Our starting design is a 93-residue minibinder that rests its second and third helices and a loop against a largely helical face of its target, a RelE/ParE family toxin of a type II toxin-antitoxin system. Every structure and binding change here is a computational prediction, not an observation.

The target: MLQIVFNKISAAEVSSIPTLEQLDLLGDFQVSESTLQTLDDARFGKMEKDGKILYRYVAKDYRIYFEVIEGKVIVHRVLHANSLNDFLFRTNISPTAGEDEILSQSKHFWKLIDEGKNASKA

The starting design: DDSKKLREIGIRFLEKMKIFLKFRDKIYKNSLFRKTAEKIDDEVDEVEEGIEKGKLSPEEIVKKIEELLRLLEKLLKVYERIMKGREEEEEEQ

In silico complex, binder last:
Amino acid sequence: MLQIVFNKISAAEVSSIPTLEQLDLLGDFQVSESTLQTLDDARFGKMEKDGKILYRYVAKDYRIYFEVIEGKVIVHRVLHANSLNDFLFRTNISPTAGEDEILSQSKHFWKLIDEGKNASKA
Amino acid sequence: DDSKKLREIGIRFLEKMKIFLKFRDKIYKNSLFRKTAEKIDDEVDEVEEGIEKGKLSPEEIVKKIEELLRLLEKLLKVYERIMKGREEEEEEQ
């Protein structure tokens, strides 16, 4: 299992989740290299920008967006599905490649990721 | 049998609470866990006050302690997994 690192933005986003749901999210969010290489688990997906891979994990109503850098999971954002509705024009999104494709083409989405990526460590 | 079960719950709760208190300052300094630690402290205070004032039945006390034990176990497991290999770096916060 890869070590998971949060920044000040993604940590604040997690801490805004109700306590038991937050702990369940963190407890269930486990990343192995084989999972990312195969993507057999439908909760995981990937997107690409500028030759770098951004991964997505679905935790019920939340999406965790992360990169793998030097063998560590670096979490950029933890976003509620409602905060993504303006990009998706959907009300009941399930984890699919369609969501990832739509978001990957949105400049505003990548701005949100970049804000998390540039945040200092938590 | 109820007595044995209560003793086991109490022992497990005290064990997890001792671990939480040992790391409490570090947990509180971590923005990821601070609100959960505050909730634990608040709920412990509520149970303690309820017991001291006789406002909780034995069944309510056991239920609240079991709920607290679940929360403590989840927090400490997640804290250990996420903070593994970073304990020295957090002493400065």

The binder's loop sets Leu32 among the target's hydrophobic Phe6, Ala11, Val14 and Leu26. From the second helix, Lys35, Thr36 and Lys39 cover target Ser15, Thr19 and Gln22. From the third, Lys74, Leu75, Val78 and Arg81 line target Leu23, Asp24, Leu26 and Phe29. Mutations are always in the binder.

Take arginine in place of Lys35, which leans on target Ser15, and tyrosine in place of Ile82, which grazes target Gln3, Ile4, Phe6 and Leu26. Is this mutant a stronger or weaker binder than the start? Neither: it is predicted to be about on par, so the start stays. Tyr82 settles against target Ile4, Phe6 and Leu26, and both new residues hydrogen-bond to the target's backbone, yet these contacts bring no net gain.

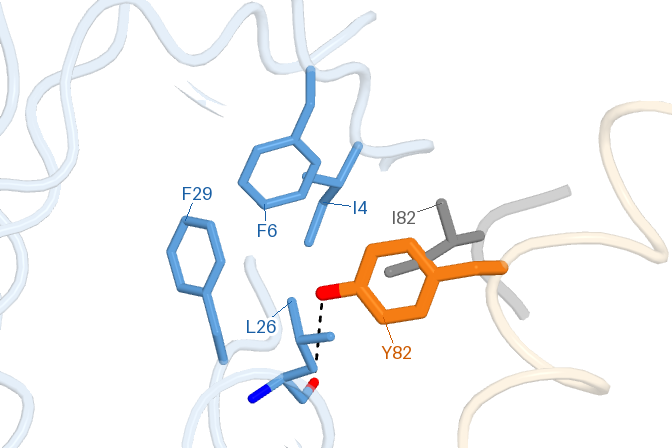
Tyrosine in place of Ile82, with the old side chain gray, the new one orange, and target Ile4, Phe6, Leu26 and Phe29 blue. Each close-up shows one of several predicted models, with close polar atoms joined by dashes; the text follows the consensus of the predictions, so the two can differ.

Now put tyrosine in place of Leu75, which touches target Leu23, and glutamate in place of Arg86, which skims target Gln3 and Ala122. Is this worth pursuing? No, it is predicted to bind worse. Both positions keep the same partners, so the contacts leave the loss unexplained.

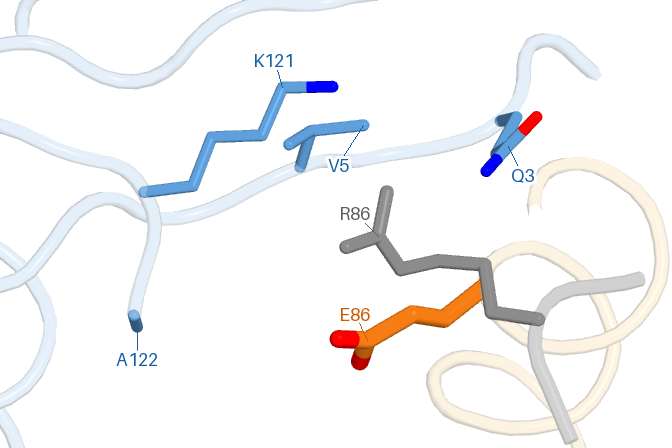
Glutamate in place of Arg86, near target Gln3, Val5, Lys121 and Ala122.

Leu71 brushes target Thr19, Leu20 and Leu23, as Ile82 does the patch around target Phe6. With methionine in place of Leu71 and valine in place of Ile82, would the binder hold more firmly? No, far less firmly in the prediction, which gives no reliable bound arrangement. Perhaps even light contacts depend on side-chain shape.

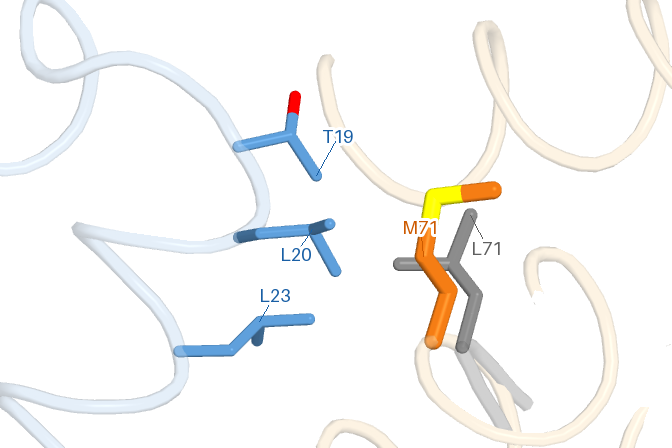
Methionine in place of Leu71, beside target Thr19, Leu20 and Leu23.

Pair that same valine in place of Ile82 with glycine in place of Ser31, a loop residue just reaching target Ala11, Ser15 and Ala122. Would this compromise the hold? Yes, the predicted hold is far weaker, and the binder's placement is uncertain. The shorter valine is a shared suspect, though it never appears alone, and glycine may also loosen the loop.

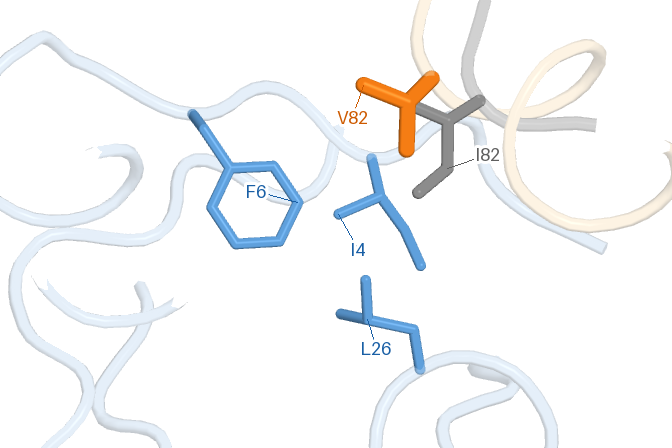
Valine in place of Ile82, facing target Ile4, Phe6 and Leu26.

Val78 rests on target Leu26, and Arg81 hydrogen-bonds to the backbone of target Leu26 and Phe29. Does leucine in place of Val78, with threonine in place of Arg81, make a stronger or weaker binder? A far weaker one, as modelled, with no dependable pose. Leucine may crowd a snug site, while threonine is probably too short to make arginine's bonds.

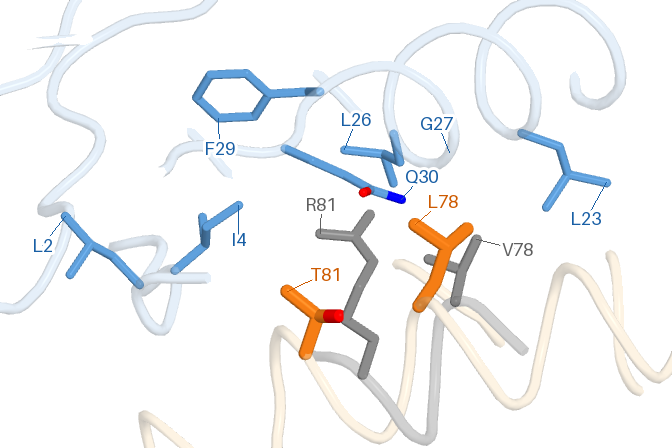
Leucine in place of Val78 and threonine in place of Arg81, near target Leu23, Leu26, Gly27, Phe29 and Gln30.

Consider tyrosine in place of Leu71, at the fringe of target Thr19, Leu20 and Leu23, and arginine in place of Lys84, which has no lasting target contact. Is this mutant worth following up? No, its computed binding is worse. Tyr71 presses on target Leu20 and Leu23, Thr36 also gains that Leu23, and Arg84 stays unengaged. The added contacts do not explain the decline.

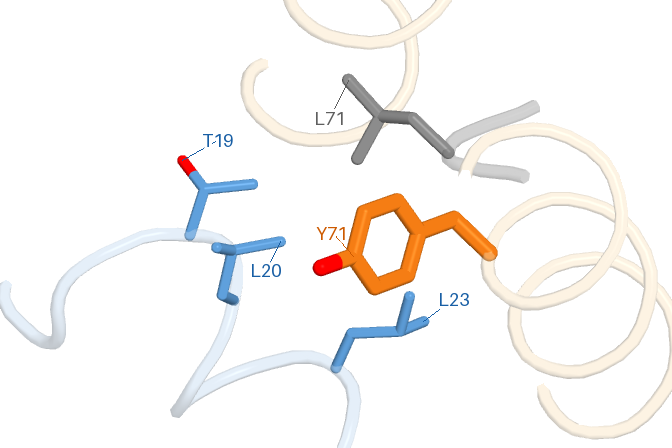
Tyrosine in place of Leu71, beside target Thr19, Leu20 and Leu23.

Thr36 touches target Thr19 and hydrogen-bonds to target Gln22. Given valine in place of Thr36, plus leucine in place of Val78 over target Leu26, would the grip be firmer? No, the predicted grip is much looser, and no clear pose emerges. Valine resembles threonine in shape but lacks its hydrogen-bonding hydroxyl; that could matter, as could the recurring Leu78.

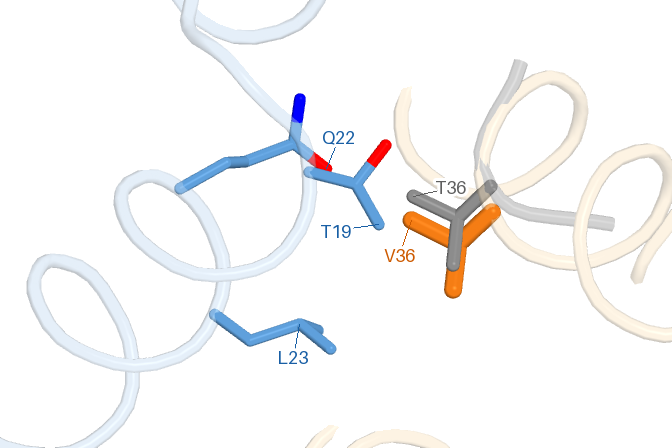
Valine in place of Thr36, with target Thr19, Gln22 and Leu23.

Still on the starting design, put glutamate in place of Arg70, which has no steady partner, and tyrosine in place of Ile82, at the edge of the target's Phe6 patch. Would that compromise the hold? Unlikely; the predicted hold tightens, and both mutations carry forward in the best design so far. Glu70 just reaches target Leu20. Tyr82 covers target Ile4, Phe6 and Leu26 and hydrogen-bonds to the backbone of Leu26 and Phe29, while the binder's Arg81 loses its bond to the latter. A ring tipped with a hydroxyl seems suited to a hydrophobic patch bordered by backbone. But it brought no gain alongside Arg35, so the accompanying mutation appears to matter.

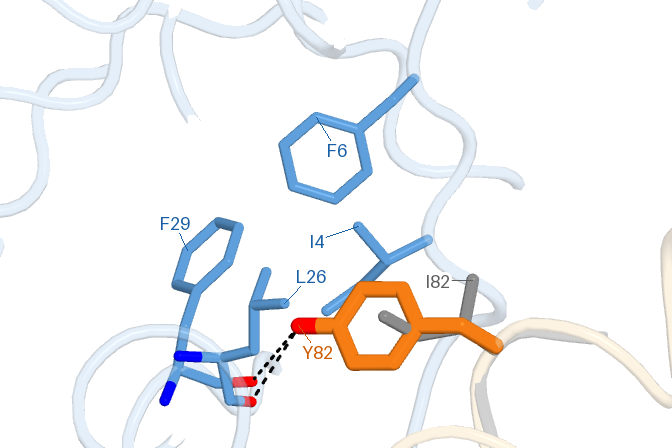
Tyrosine in place of Ile82, among target Ile4, Phe6, Leu26 and Phe29.

In this design, Val78 still meets target Leu26, and Glu89 forms a salt bridge with target Lys72. Is binding stronger or weaker with aspartate in place of Val78 and methionine in place of Glu89? Far weaker by prediction, with no trustworthy pose. Burying a charge against leucine is probably costly, and methionine cannot keep the salt bridge.

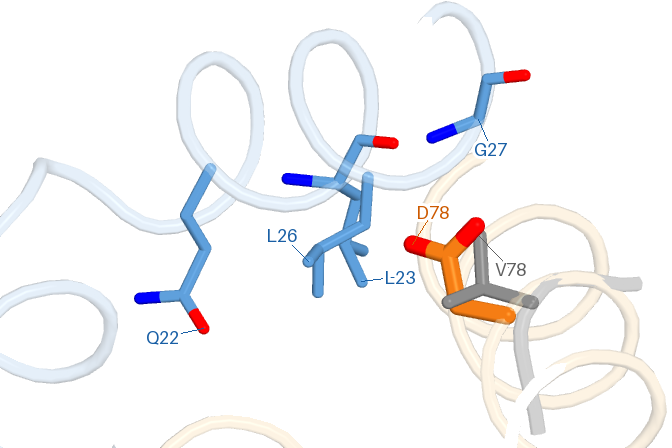
Aspartate in place of Val78, laid onto the earlier design's pose, with target Gln22, Leu23, Leu26 and Gly27.

Leu32 nestles among target Phe6, Ala11, Val14 and Leu26, and Lys35 lies against target Ser15. Is tryptophan in place of Leu32, with threonine in place of Lys35, worth pursuing? No, modelled binding is far worse, and the binder cannot be placed with confidence. The double ring may overfill the pocket, though threonine could contribute.

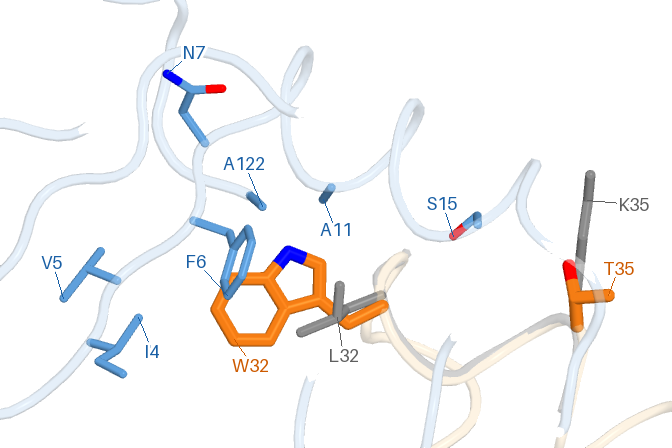
Tryptophan in place of Leu32 and threonine in place of Lys35, laid onto the earlier design's pose, near target Phe6, Ala11 and Ser15.

Try phenylalanine in place of Leu32 in that pocket, and arginine in place of Lys74, which lies across target Leu23 and forms a salt bridge with target Asp24. Would the binder hold on more firmly? No, it is expected to hold far less firmly, and its pose is unresolved. Both mutations preserve chemical character, which suggests that shape matters at one or both sites.

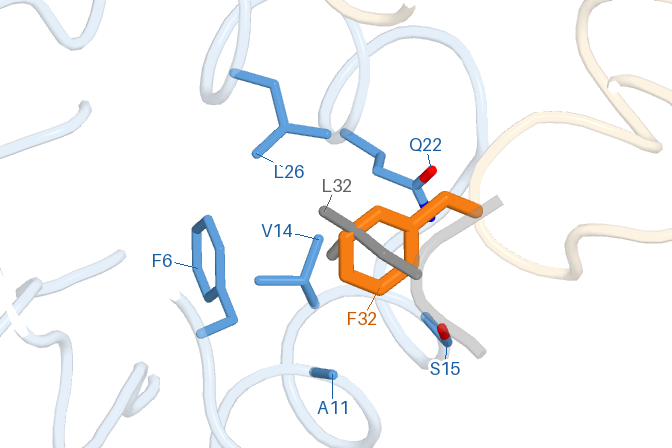
Phenylalanine in place of Leu32, among target Phe6, Ala11, Val14 and Leu26.

Arg81 now hydrogen-bonds to the backbone of target Leu26 and Gly27 and rests against Gly27 and Gln30. Would glutamate in place of Arg81, with arginine in place of Glu89, the partner of target Lys72, compromise the hold? Yes, severely, according to the prediction. Glu81 only grazes target Gly27 and Gln30, and Arg89 finds no stable partner. Both charge reversals plausibly hurt: glutamate cannot donate hydrogen bonds to backbone carbonyls, and arginine repels lysine.

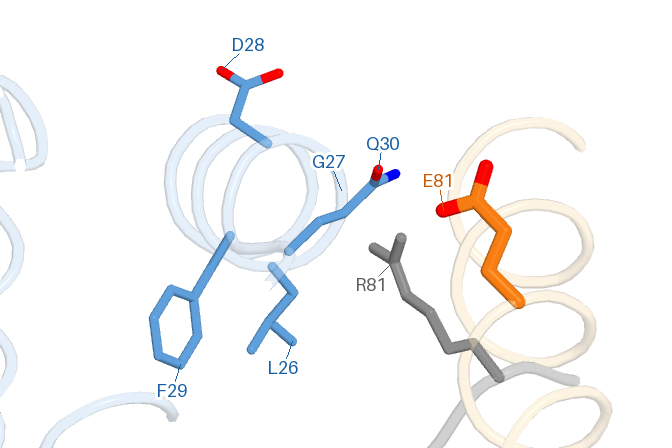
Glutamate in place of Arg81, along target Leu26 through Gln30.

At the same site by target Gly27 and Gln30, put methionine in place of Arg81, and add arginine in place of Glu92, which makes no regular contact. Is this stronger or weaker than the best design so far? Stronger, as computed, and both mutations are kept. Met81 lies against target Gly27 and Gln30, while Arg92 stays free. Elsewhere, Lys35 gains a hydrogen bond to the backbone of target Ser15, and Val78 reaches target Leu23. A long, uncharged side chain may suit position 81 even without hydrogen bonds, although the charge change at 92 could also help.

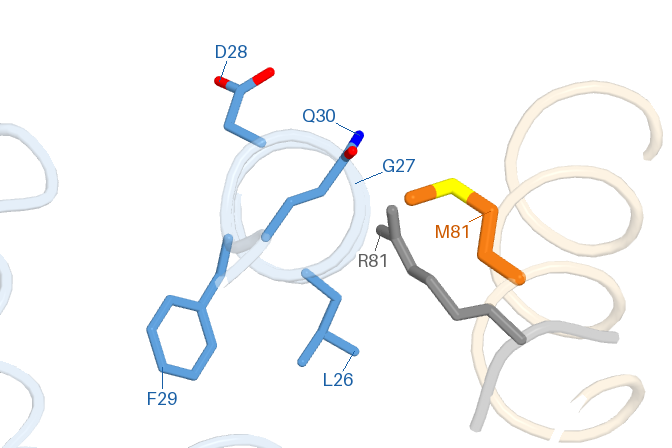
Methionine in place of Arg81, along target Leu26 through Gln30.

What about arginine in place of Leu32, in the hydrophobic pocket, with tyrosine in place of Lys74, over target Leu23 and Asp24: is that worth pursuing? No, predicted binding is far worse, with no settled pose to inspect. The pair probably buries a charge at one site while giving up a salt bridge at the other.

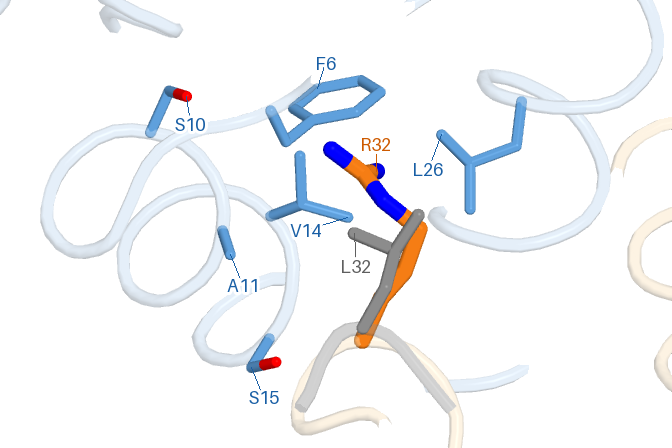
Arginine in place of Leu32, laid onto the earlier design's pose, among target Phe6, Ala11, Val14 and Leu26.

Phe33 lightly touches target Leu26, and Lys74 still pairs with target Asp24. With alanine in place of Phe33 and histidine in place of Lys74, would the grip be firmer? No, the modelled grip is far weaker and its geometry doubtful. Histidine, shorter and mostly neutral, is likely a poor partner for aspartate, and losing the phenyl ring may unsettle the loop.

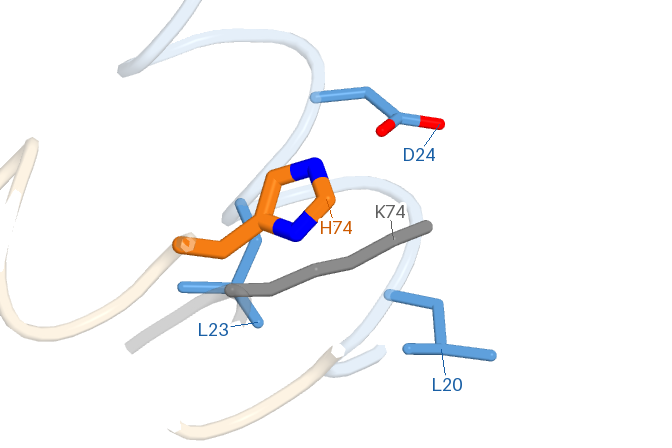
Histidine in place of Lys74, beside target Leu20, Leu23 and Asp24.

Glu70 by now rests on target Leu20. Would glutamine in place of Glu70, with isoleucine in place of Lys74 over target Leu23 and Asp24, compromise the hold? Yes, the computed hold weakens. Ile74 keeps target Leu23 but loses the salt bridge, and Gln70 lets go of target Leu20, although Phe33 closes on target Leu26. Hydrophobic contact may not make up for the lost charge pair, but either mutation could be responsible.

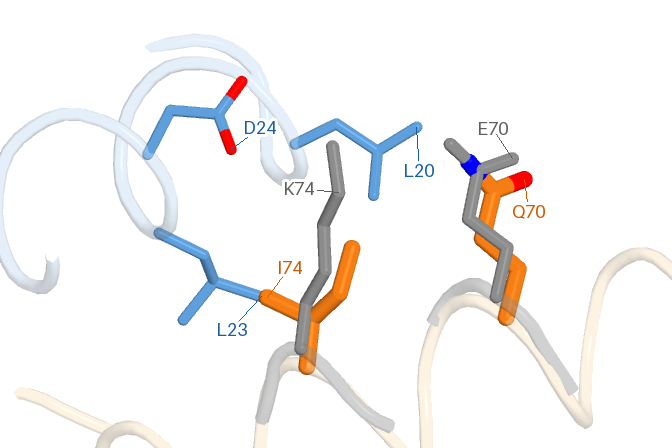
Isoleucine in place of Lys74 and glutamine in place of Glu70, with target Leu20, Leu23 and Asp24.

Ser31 now hydrogen-bonds through its backbone to target Ser15, while Gly85 has no consistent contact. Do methionine in place of Ser31 and methionine in place of Gly85 make a stronger or weaker binder? Stronger, the prediction says, and both are retained. Met31 trades the hydrogen bond for contact with target Lys8, and Met85 reaches target Met1 and Ile4. Glu89 settles against target Gln3 and Lys72, while Val78 loses target Leu23. The flexible side chains probably extend the interface at its edges, and replacing glycine may steady the helix; their shares cannot be separated.

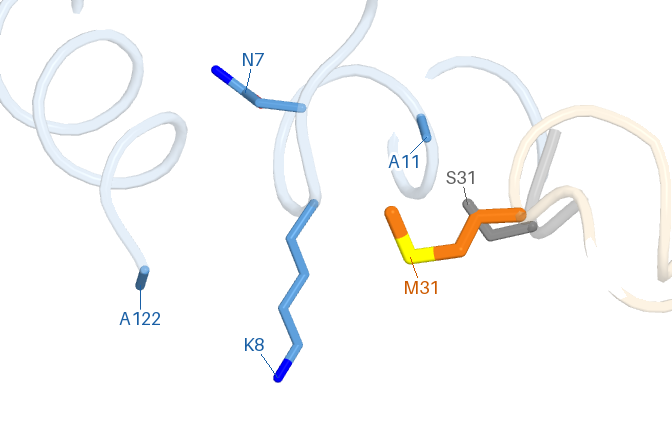
Methionine in place of Ser31, near target Asn7, Lys8, Ala11 and Ala122.

That mutant is the best design overall, carrying Met31, Glu70, Met81, Tyr82, Met85 and Arg92. It is predicted to bind far better than the start, with a confidently modelled interface.

The final design: DDSKKLREIGIRFLEKMKIFLKFRDKIYKNMLFRKTAEKIDDEVDEVEEGIEKGKLSPEEIVKKIEELLELLEKLLKVYEMYMKMREEEEERQ

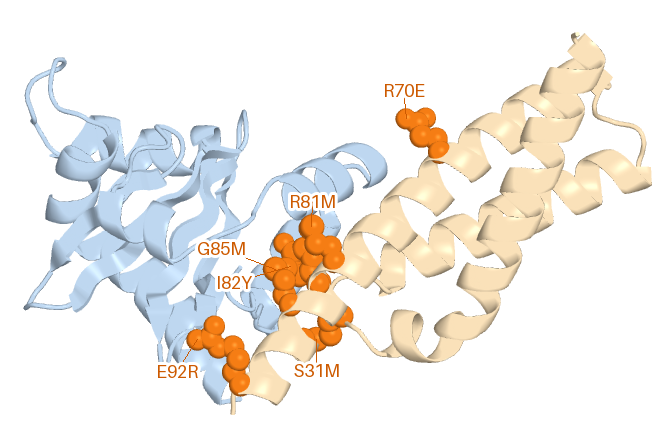
The whole final complex, with the target pale blue, the binder pale orange, and side chains that differ from the start as orange spheres.

So what does this target want from a binder? The predictions favor a closely fitted hydrophobic core: Leu32 in the pocket of target Phe6, Ala11, Val14 and Leu26, Phe33 and a compact Val78 against that same Leu26, and Leu75 on target Leu23. Beside it, they favor Lys74 pairing with target Asp24, Glu70 on target Leu20, the polar Lys35, Thr36 and Lys39 along target Ser15 and Thr19, and Glu89 near target Lys72. The predicted gains come around this core, in designs with a hydrogen-bonding aromatic at binder position 82 and long, flexible, uncharged side chains at 31, 81 and 85.

The predictions argue against rings or charge at binder position 32, extra bulk or charge at 78, a smaller residue at 82, short or acidic residues at 81, and replacing Leu71 or Lys74. Because the mutations all come in pairs, each preference remains an inference, and extra contacts alone do not guarantee better predicted binding.